# A nanobody against a RelE/StbE family toxin

The target was an addiction module toxin of the RelE/StbE family from Nevskiaceae, or possibly one domain of it: MKLRFTNRATRDLQRLRAFIADDNPLAARRKIDVLRRSIRTLLDQPQIGREIDQASGMRQWIAGDYVVRYFIDDQILTVNRIWHGKEERPALG

The starting binder was this nanobody: EVQLVESGGGLVQAGGSLRLSCVASGITLRNNITAWYRQPPGNERDWVATIGRIRPRYADSVKGRFTVSRDNAKNTLYLQMNSLEPEDTATYYCWDFHDEIWGQGTLVTVSS

Here is the predicted structure of the unmutated complex.
């Protein structure tokens, strides 16, 4: 199974790193690296996240302090959004 | 850059058929999960059908009447609508789950 990130998920990771750096600059890189490794373990159990949307088959998974939204289509796991559990979720259009 | 453009809407009598098209640019539809949604007048947007690389999915209200399909050579998503009912009256939108982008919509009016 292959792992992909949408453009939005890639920007989410960049935002999360910047946000952590404002609070704890020395830990920012390490926390994002831990998060990336946690997401890769999702490939071993791709259906562990709770299905939250019938239309897309979107799943939501809690990785420590983070929420990961992803979907699976034909052996590809695509991460769509990532945010910290204490963040307010951006409005969707 | 990424655009979805719907067409094929119009006025049709109940029991009739209509085919909607959604032409994509800036993305390859075969690689994405895409969907049709509809917004009845004065109501919220409702899911209609979804297609990805494998079997399409449908809302219960349209199963057996509507068929979503894709022409990869034309990078175009279709919605074949049969046995139309007045309750199918809505603006129909295509949506891309990967880039989270909507088309402009195409109006379908079903008269009794």
């Amino acid at each position: 199974m292959k792992l992909r990130f949408t453009n939005r998920a890639t920007r989410d990771l960049q935002r999360l790193r910047a946000f952590i750096a404002d609070d704890n600059p020395l830990a920012a890189r390490r926390k994002i690296d831990v998060l990336r490794r946690s997401i890769r373990t999702l490939l071993d159990q791709p259906q562990i996240g709770r299905e939250i949307d019938q239309a897309s088959g979107m799943r939501q998974w809690i990785a420590g302090d983070y929420v990961v939204r992803y979907f699976i289509d034909d052996q590809i796991l695509t991460v769509n959004r990532i945010w910290h559990g204490k963040e307010e979720r951006p409005a969707l259009g | 850059e990424v655009q979805l453009v719907e067409s094929g809407g119009g006025l049709v009598q109940a029991g009739g058929s209509l085919r909607l098209s959604c032409v994509a640019s800036g993305i390859t539809l075969r690689n994405n999960i895409t969907a049709w949604y509809r917004q009845p007048p004065g109501n919220e947007r409702d899911w209609v059908a979804t297609i990805g690389r494998i079997r399409p999915r449908y809302a219960d209200s349209v199963k057996g009447r509507f068929t979503v399909s894709r022409d990869n050579a034309k990078n175009t998503l279709y919605l074949q609508m049969n046995s139309l009912e007045p309750e199918d009256t809505a603006t129909y939108y295509c949506w891309d789950f990967h880039d989270e982008i909507w088309g402009q919509g195409t109006l379908v009016t079903v008269s009794s």

The site spanned the target strands bearing Phe71, Asp73, Asn80 and Arg81, the loop residues Gln54 to Ser56 and Asp74, and a helix carrying Arg8. At the start, the nanobody's CDR1 touched Phe71 and Asp73, its CDR2 met the two loops, and its CDR3 reached from Ala55 across Phe71 to Arg8. Numbering runs sequentially along each chain, with no antibody scheme.

Binding was never measured; all structures and outcomes here came from a predictive model. Each trial modified the incumbent, the best design so far, and was compared with it.

## The surface from Phe71 to Arg8

The first trial combined Ile33→Leu + Ile54→Thr + His98→Asn. Binder Ile33 had packed on target Phe71 and Asp73, Ile54 on target Asp74, and His98 on target Phe71. Computed binding went up, and this variant became the incumbent. Leu33 now lay against target Ser56 and Phe71, Thr54 stayed on Asp74, and Asn98 brushed the surface around Thr6. Binder Phe97 gained a backbone hydrogen bond to target Asn80, and Glu100 a salt bridge to target Arg81. CDR3 may have seated better, but no single replacement could be credited.

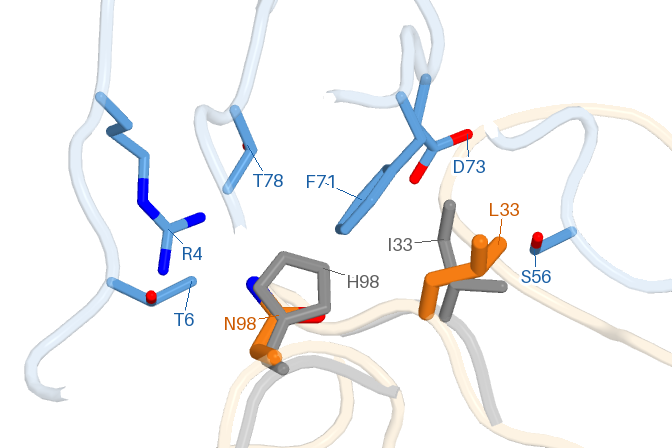
His98→Asn and Ile33→Leu near target Thr6, Ser56, Phe71 and Asp73, with old side chains gray, new ones orange and target residues blue. Here and below, any dashes link polar atoms that lie close in one sampled model; the description keeps to bonds found in a majority of the models.

Glu100→Asp shortened the binder side chain that packed on target Arg8 and formed salt bridges with Arg8 and Arg81. Computed binding fell sharply. Asp100 kept both bridges, and CDR3 even gained contacts elsewhere, so the contacts did not explain the drop. Perhaps reaching the same arginines with one less methylene strained the loop.

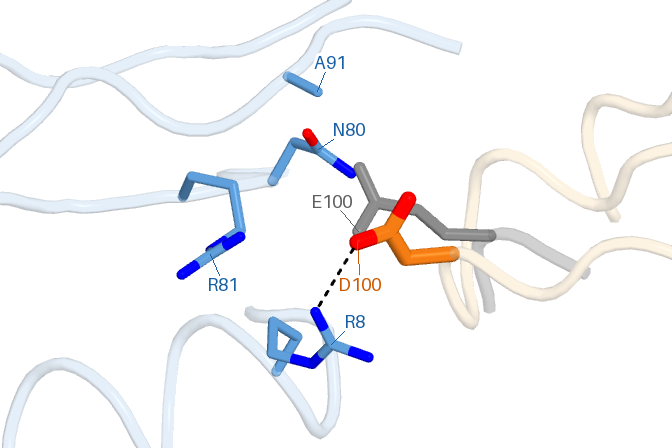
Glu100→Asp beside target Arg8, Asn80 and Arg81.

Phe97→Ile changed a binder residue that rested on target Ala55, Ser56 and Phe71 and bonded through its backbone to Asn80. The replacement was expected to hurt badly. Ile97 retained only Ser56 and Phe71, and framework Trp47 came off target Gln54. A short, branched side chain probably could not cover this surface as a flat ring did.

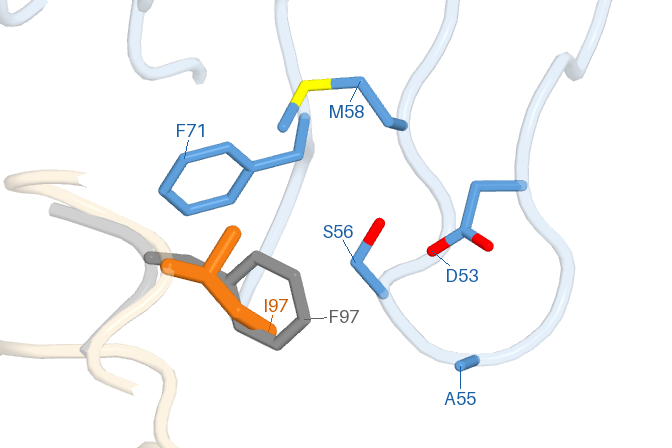
Phe97→Ile among target Ala55, Ser56, Met58 and Phe71.

## CDR2 and CDR3 along the target strands

Gly52→Arg added a side chain where CDR2 had only grazed target Asp73. Computed binding went down. Arg52 packed on Asp73 and hydrogen-bonded to the backbone of target Ile72, but binder Arg53 lost its packing on Asp74 and Phe97 its bond to Asn80. Making room for the arginine apparently disturbed the existing fit.

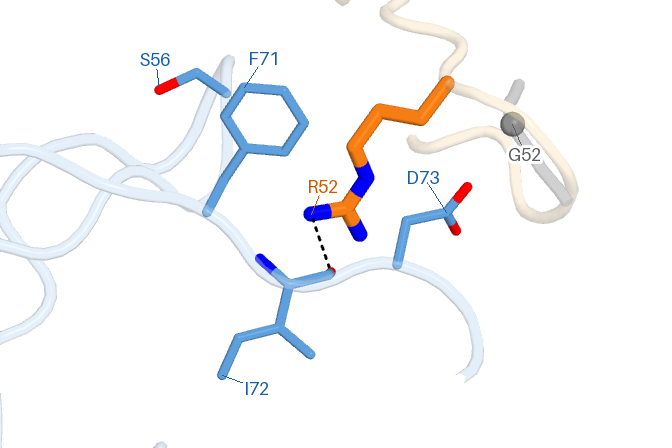
Gly52→Arg near target Phe71, Ile72 and Asp73.

Next came Asn98→Ser, at a binder position in light contact with target Arg4, Thr6, Phe71, Thr78 and Asn80. This was expected to hurt. Ser98 skimmed Thr6, Arg8 and Asn80 but no longer reached Arg4, Phe71 or Thr78. Serine may have been too small to fill this largely polar patch.

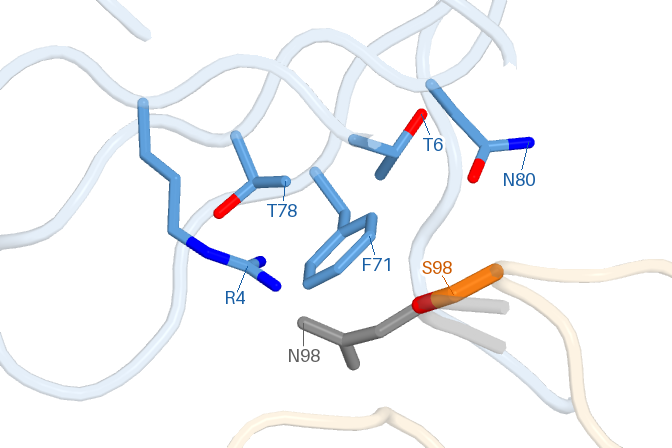
Asn98→Ser with target Arg4, Thr6, Phe71, Thr78 and Asn80.

In Gly52→Thr + Thr54→Arg + Trp95→Arg, the old binder residues had respectively grazed target Asp73, packed on Asp74 and packed on Gly93. The result was lower computed binding. Each newcomer found a polar partner on the target: Thr52 bonded to Asp73, Arg54 paired with Asp74, and Arg95 bonded to the Leu92 backbone. Yet binder Trp47, Phe97 and Glu100 all lost packing. Exposed polar bonds compete with water, and these may not have repaid that loss.

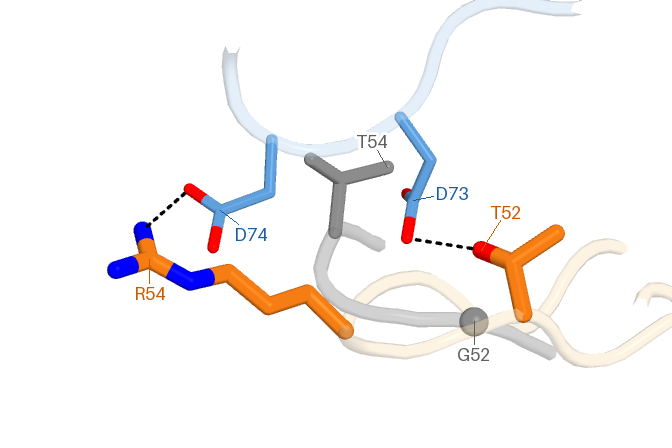
Thr54→Arg and Gly52→Thr beside target Asp73 and Asp74.

Asn32→His + Leu33→Arg + Phe97→Leu altered one binder residue with no steady contact and two that shared target Ser56 and Phe71. Computed binding dropped steeply, and the model could not place the nanobody reliably. Losing the ring at 97 while putting a charge beside Phe71 plausibly disrupted the hydrophobic center, though the effects could not be separated.

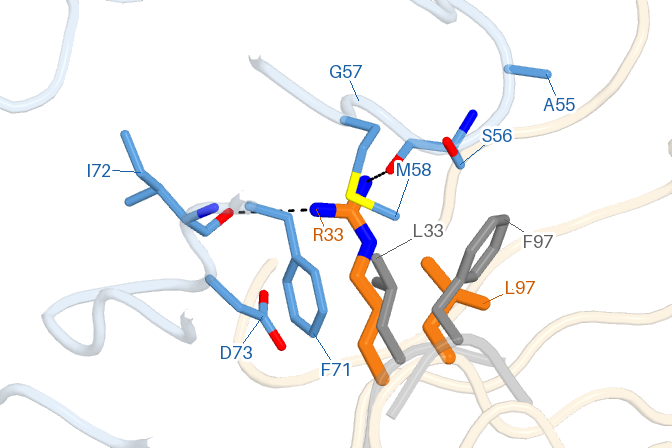
Phe97→Leu and Leu33→Arg near target Ala55, Ser56, Phe71 and Asp73.

Gly52→Tyr put a ring at the binder position that glanced off target Asp73. The model expected it to hurt. Tyr52 packed on target Phe71 and Asp73 and hydrogen-bonded to Thr78, while binder Arg55 gained a salt bridge to Asp73. However, binder Arg53 lost its backbone bond to Asp73 and its packing on both aspartates. The added bulk again seemed to displace its neighbor.

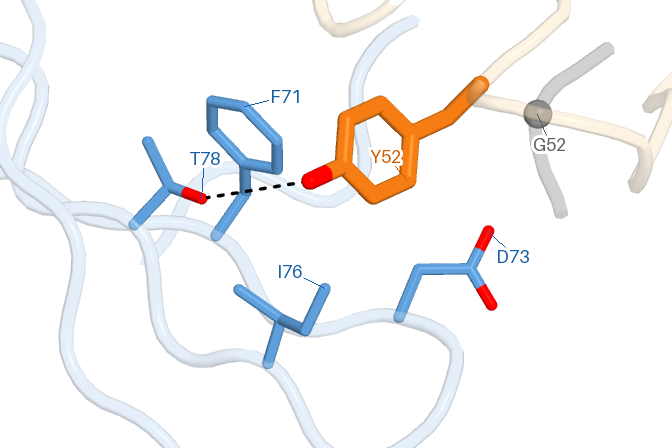
Gly52→Tyr among target Phe71, Asp73, Ile76 and Thr78.

Thr54→Ala + Phe97→Met + Glu100→Tyr replaced the binder residues facing target Asp74, the patch around Phe71, and the Arg8 and Arg81 pair. Computed binding went far down, with no trustworthy pose to inspect. Tyrosine could not supply the charge for the salt bridges, and methionine lacked the ring, so either might have been responsible.

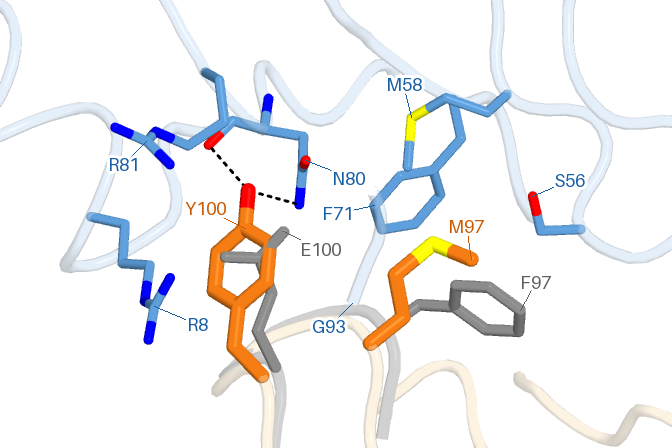
Glu100→Tyr and Phe97→Met near target Arg8, Ser56, Phe71 and Arg81.

With Leu33→Arg + Trp95→Thr + Asn98→Ile, the binder exchanged residues that packed on target Ser56 and Phe71, covered Gly93, and brushed the Thr6 patch. Together they were expected to hurt severely. Arg33 bonded to the target Ser56 backbone and paired with Asp73, and Ile98 packed on Thr6 and Phe71. Thr95 made no lasting contact, though, and binder Phe97 lost its bond to target Asn80. Removing the tryptophan or burying the arginine may have outweighed the gains.

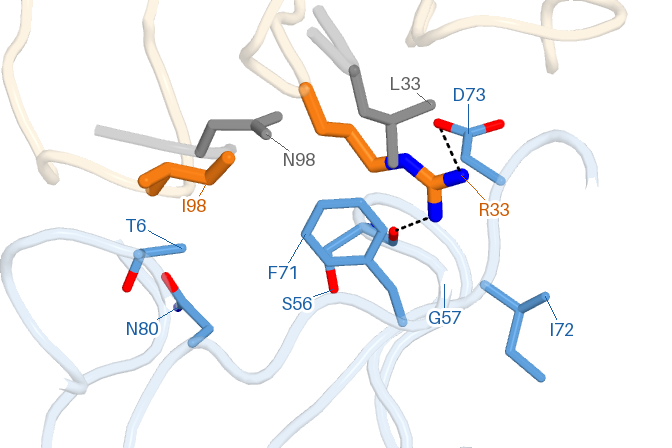
Leu33→Arg and Asn98→Ile with target Thr6, Ser56, Phe71 and Asp73.

## The CDR1 and CDR2 side of the interface

Asn31→Leu changed a binder residue whose backbone hydrogen-bonded to target Arg4. Computed binding held about level, and the incumbent stayed. Leu31 had no steady contact, suggesting that this peripheral bond contributed little.

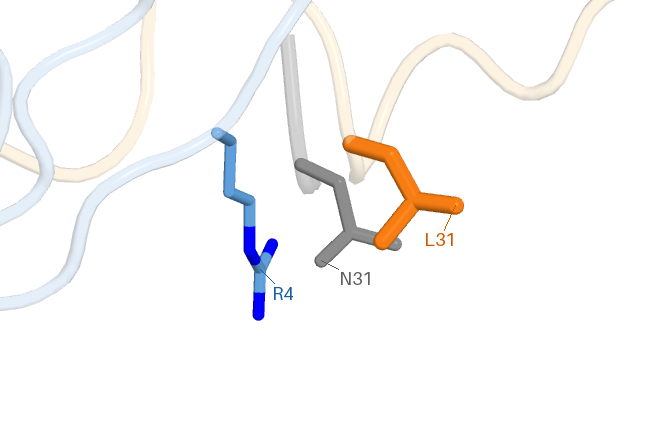
Asn31→Leu near target Arg4.

Arg53→Pro removed a binder residue that packed on target Asp73, Asp74 and Ile76, with a backbone bond to Asp73 and a salt bridge to Asp74. It was expected to make little difference and was not adopted. Pro53 kept only the packing on Asp73, while binder Asn31 picked up target Arg4 and Phe97 traded Ala55 for Met58. The arginine's contacts may have been worth less than they looked, or proline may have compensated by stiffening the loop.

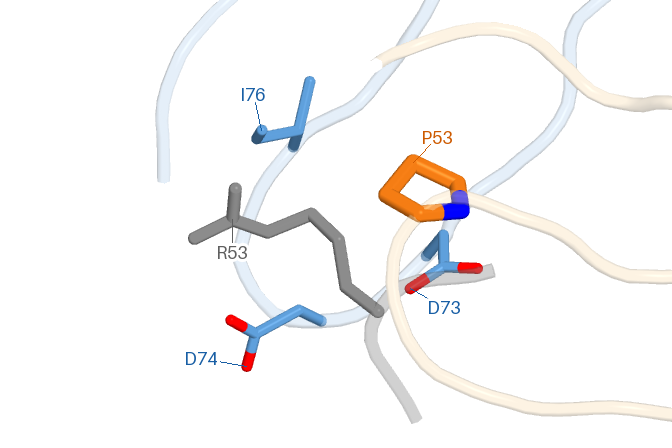
Arg53→Pro beside target Asp73, Asp74 and Ile76.

Asn31→Tyr + Trp95→Asp + Phe97→Asn involved the binder's backbone contact with target Arg4 and its two aromatics on Gly93 and the Phe71 patch. Computed binding plunged, and no dependable pose emerged. Exchanging both rings for small polar groups probably stripped CDR3 of too much packing surface.

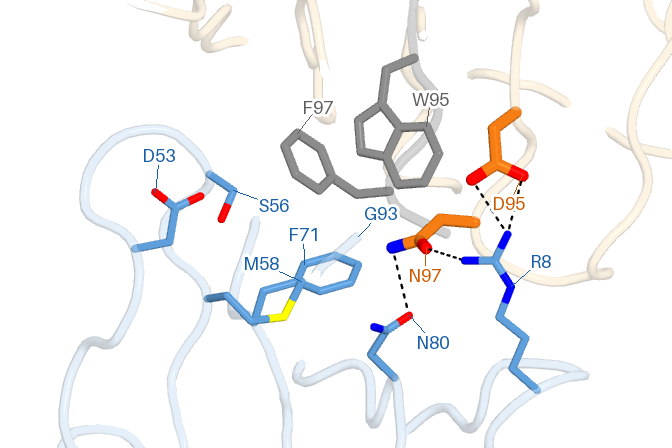
Phe97→Asn and Trp95→Asp near target Ser56, Met58, Phe71 and Gly93.

Pro56→Leu concerned a CDR2 residue with no steady target contact. It was expected to help, and the variant took over as incumbent. Leu56 made no stable contact either, but its neighbors rearranged. Binder Thr54 bonded to the target Asp74 backbone, and Arg55 packed on target Ser56 and bonded to its backbone. Some contacts lapsed, including those of binder Arg57 with target Gln54 and Phe97 with Ala55. Releasing proline's backbone constraint likely let CDR2 settle more favorably between the two target loops.

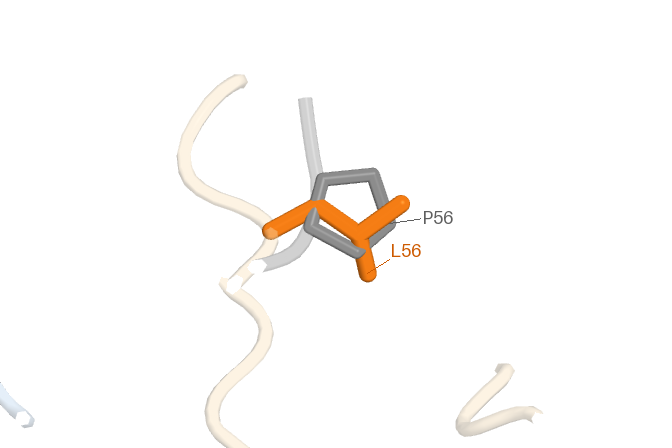
Pro56→Leu, with no target residue close enough to be drawn.

Thr28→Ile altered a CDR1 position that had no regular contact with the target. Computed binding rose, making this the new incumbent. Ile28 also stayed clear, so the contacts offered no explanation; an effect on the shape of CDR1 was one possibility.

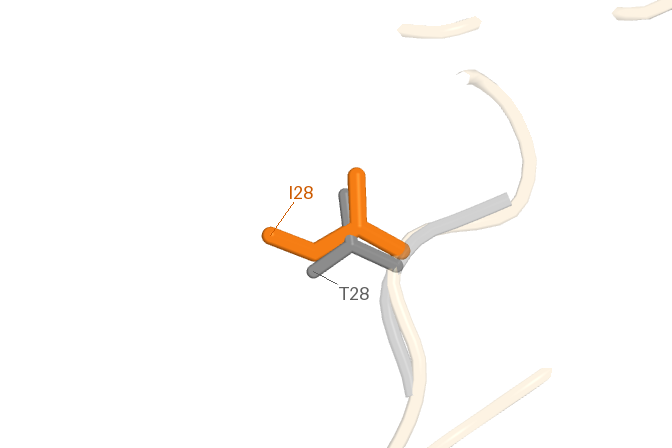
Thr28→Ile, with no target residue within drawing range.

Thr50→Trp + Arg53→Leu + Asp99→Ser came next. Binder Thr50 had packed on target Ala55 and bonded to its backbone, Arg53 had contacted target Asp73, Asp74 and Ile76, and the Asp99 backbone had bonded to target Arg8. The combination was expected to hurt greatly, and its pose was uncertain. Since position 53 had tolerated proline, crowding of Ala55 by tryptophan was a reasonable suspect, though it was never tested alone.

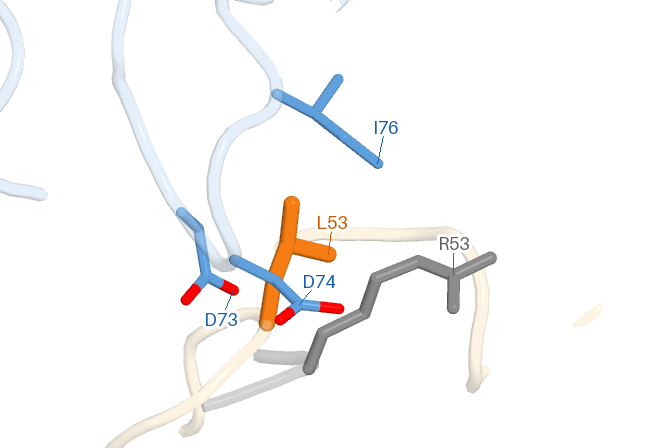
Arg53→Leu near target Asp73, Asp74 and Ile76, with the variant superimposed on the earlier design's pose.

Asn31→Asp introduced a charge at a binder position that by then had no steady contact. Computed binding hardly moved, and the incumbent was retained. Asp31 bonded to target Arg4 through its backbone but formed no salt bridge. Losing or gaining that bond thus appeared to matter little.

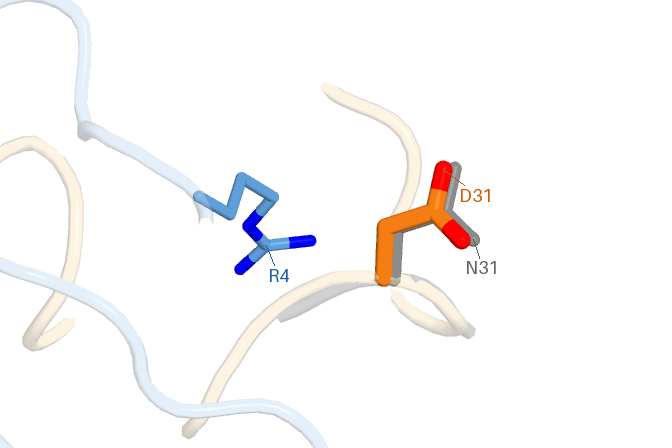
Asn31→Asp near target Arg4.

## Between Ser56 and Asp73

In Arg55→Thr + Arg57→Lys + Asn98→Gln, the most connected residue was binder Arg55. It had bonded to the backbone of target Gln54, Ala55 and Ser56, packed on Ser56, and used its own backbone to bond to Asp73. Binder Arg57 had no steady partner, and Asn98 packed on target Thr6. Computed binding declined. Thr55 bonded only to target Asp73, Lys57 reached the Gln54 backbone, and Gln98 added packing on Phe71. The likeliest cost was losing an arginine long enough to link both sides of the site, although this was not isolated.

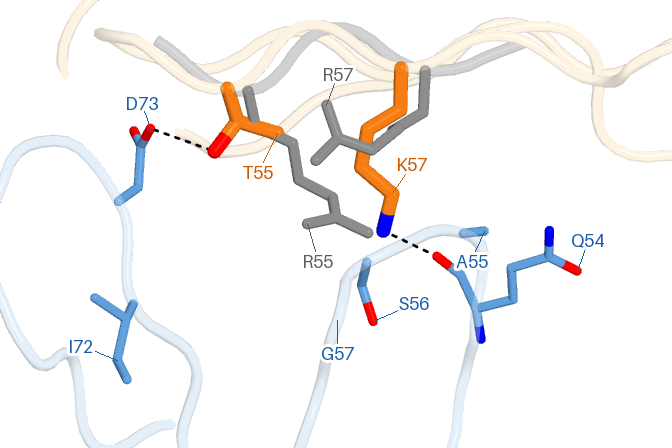
Arg55→Thr and Arg57→Lys near target Gln54, Ala55, Ser56 and Asp73.

Gly52→Pro returned to the binder glycine in faint contact with target Asp73. Here the model expected a large loss of binding. Pro52 packed on Asp73, but binder Thr50 lost its packing on target Ala55, and Thr54 and Arg55 lost bonds to the backbones of target Asp74 and Gln54. Every replacement at 52 had fared worse, suggesting that CDR2 needed glycine's small size or backbone freedom.

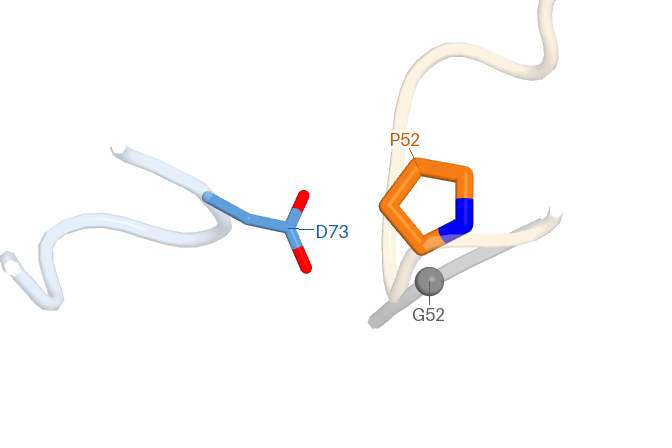
Gly52→Pro beside target Asp73.

## What the target wants

The best design carried Thr28→Ile + Ile33→Leu + Ile54→Thr + Pro56→Leu + His98→Asn. Its computed binding was far above that of the start, and its interface was predicted with confidence.

Its sequence was: EVQLVESGGGLVQAGGSLRLSCVASGIILRNNLTAWYRQPPGNERDWVATIGRTRLRYADSVKGRFTVSRDNAKNTLYLQMNSLEPEDTATYYCWDFNDEIWGQGTLVTVSS

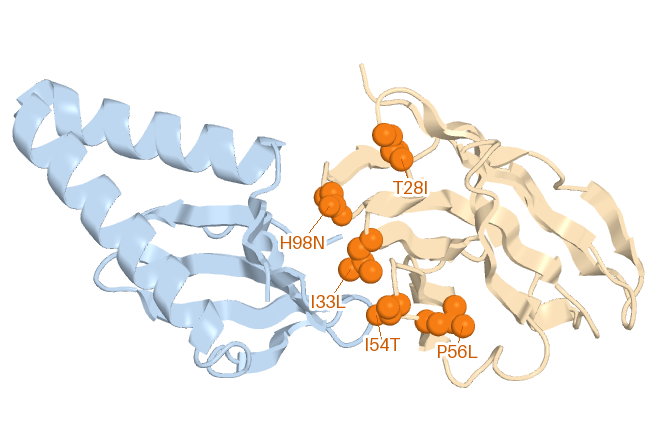
The whole final complex, with the target pale blue, the binder pale orange and side chains that differ from the start as orange spheres.

The predictions favored hydrophobic cover for the surface around target Ser56 and Phe71, with phenylalanine at binder position 97 and, less certainly, leucine at 33. Target Arg8 and Arg81 were best met by glutamate at 100, where charge alone was not enough. Asparagine at 98 suited the Thr6 patch better than serine. Tryptophan at 95 covered target Gly93, though it was only ever replaced in combinations.

In CDR2, the favored arrangement kept glycine at 52, with Thr50 and Arg55 bonding to the backbone of the target's Gln54 to Ser56 loop, and Thr54 to target Asp73 and Asp74. Leucine at 56 and isoleucine at 28 were expected to help without steadily touching the target, while positions 31 and 53 tolerated the single replacements tried.

The predictions argued against adding a side chain at 52, shortening the acid at 100, or removing the ring at 97. Both variants with arginine at 33 also fared badly, albeit alongside other changes. Extra hydrogen bonds and salt bridges were repeatedly not enough when they came at the expense of the existing fit.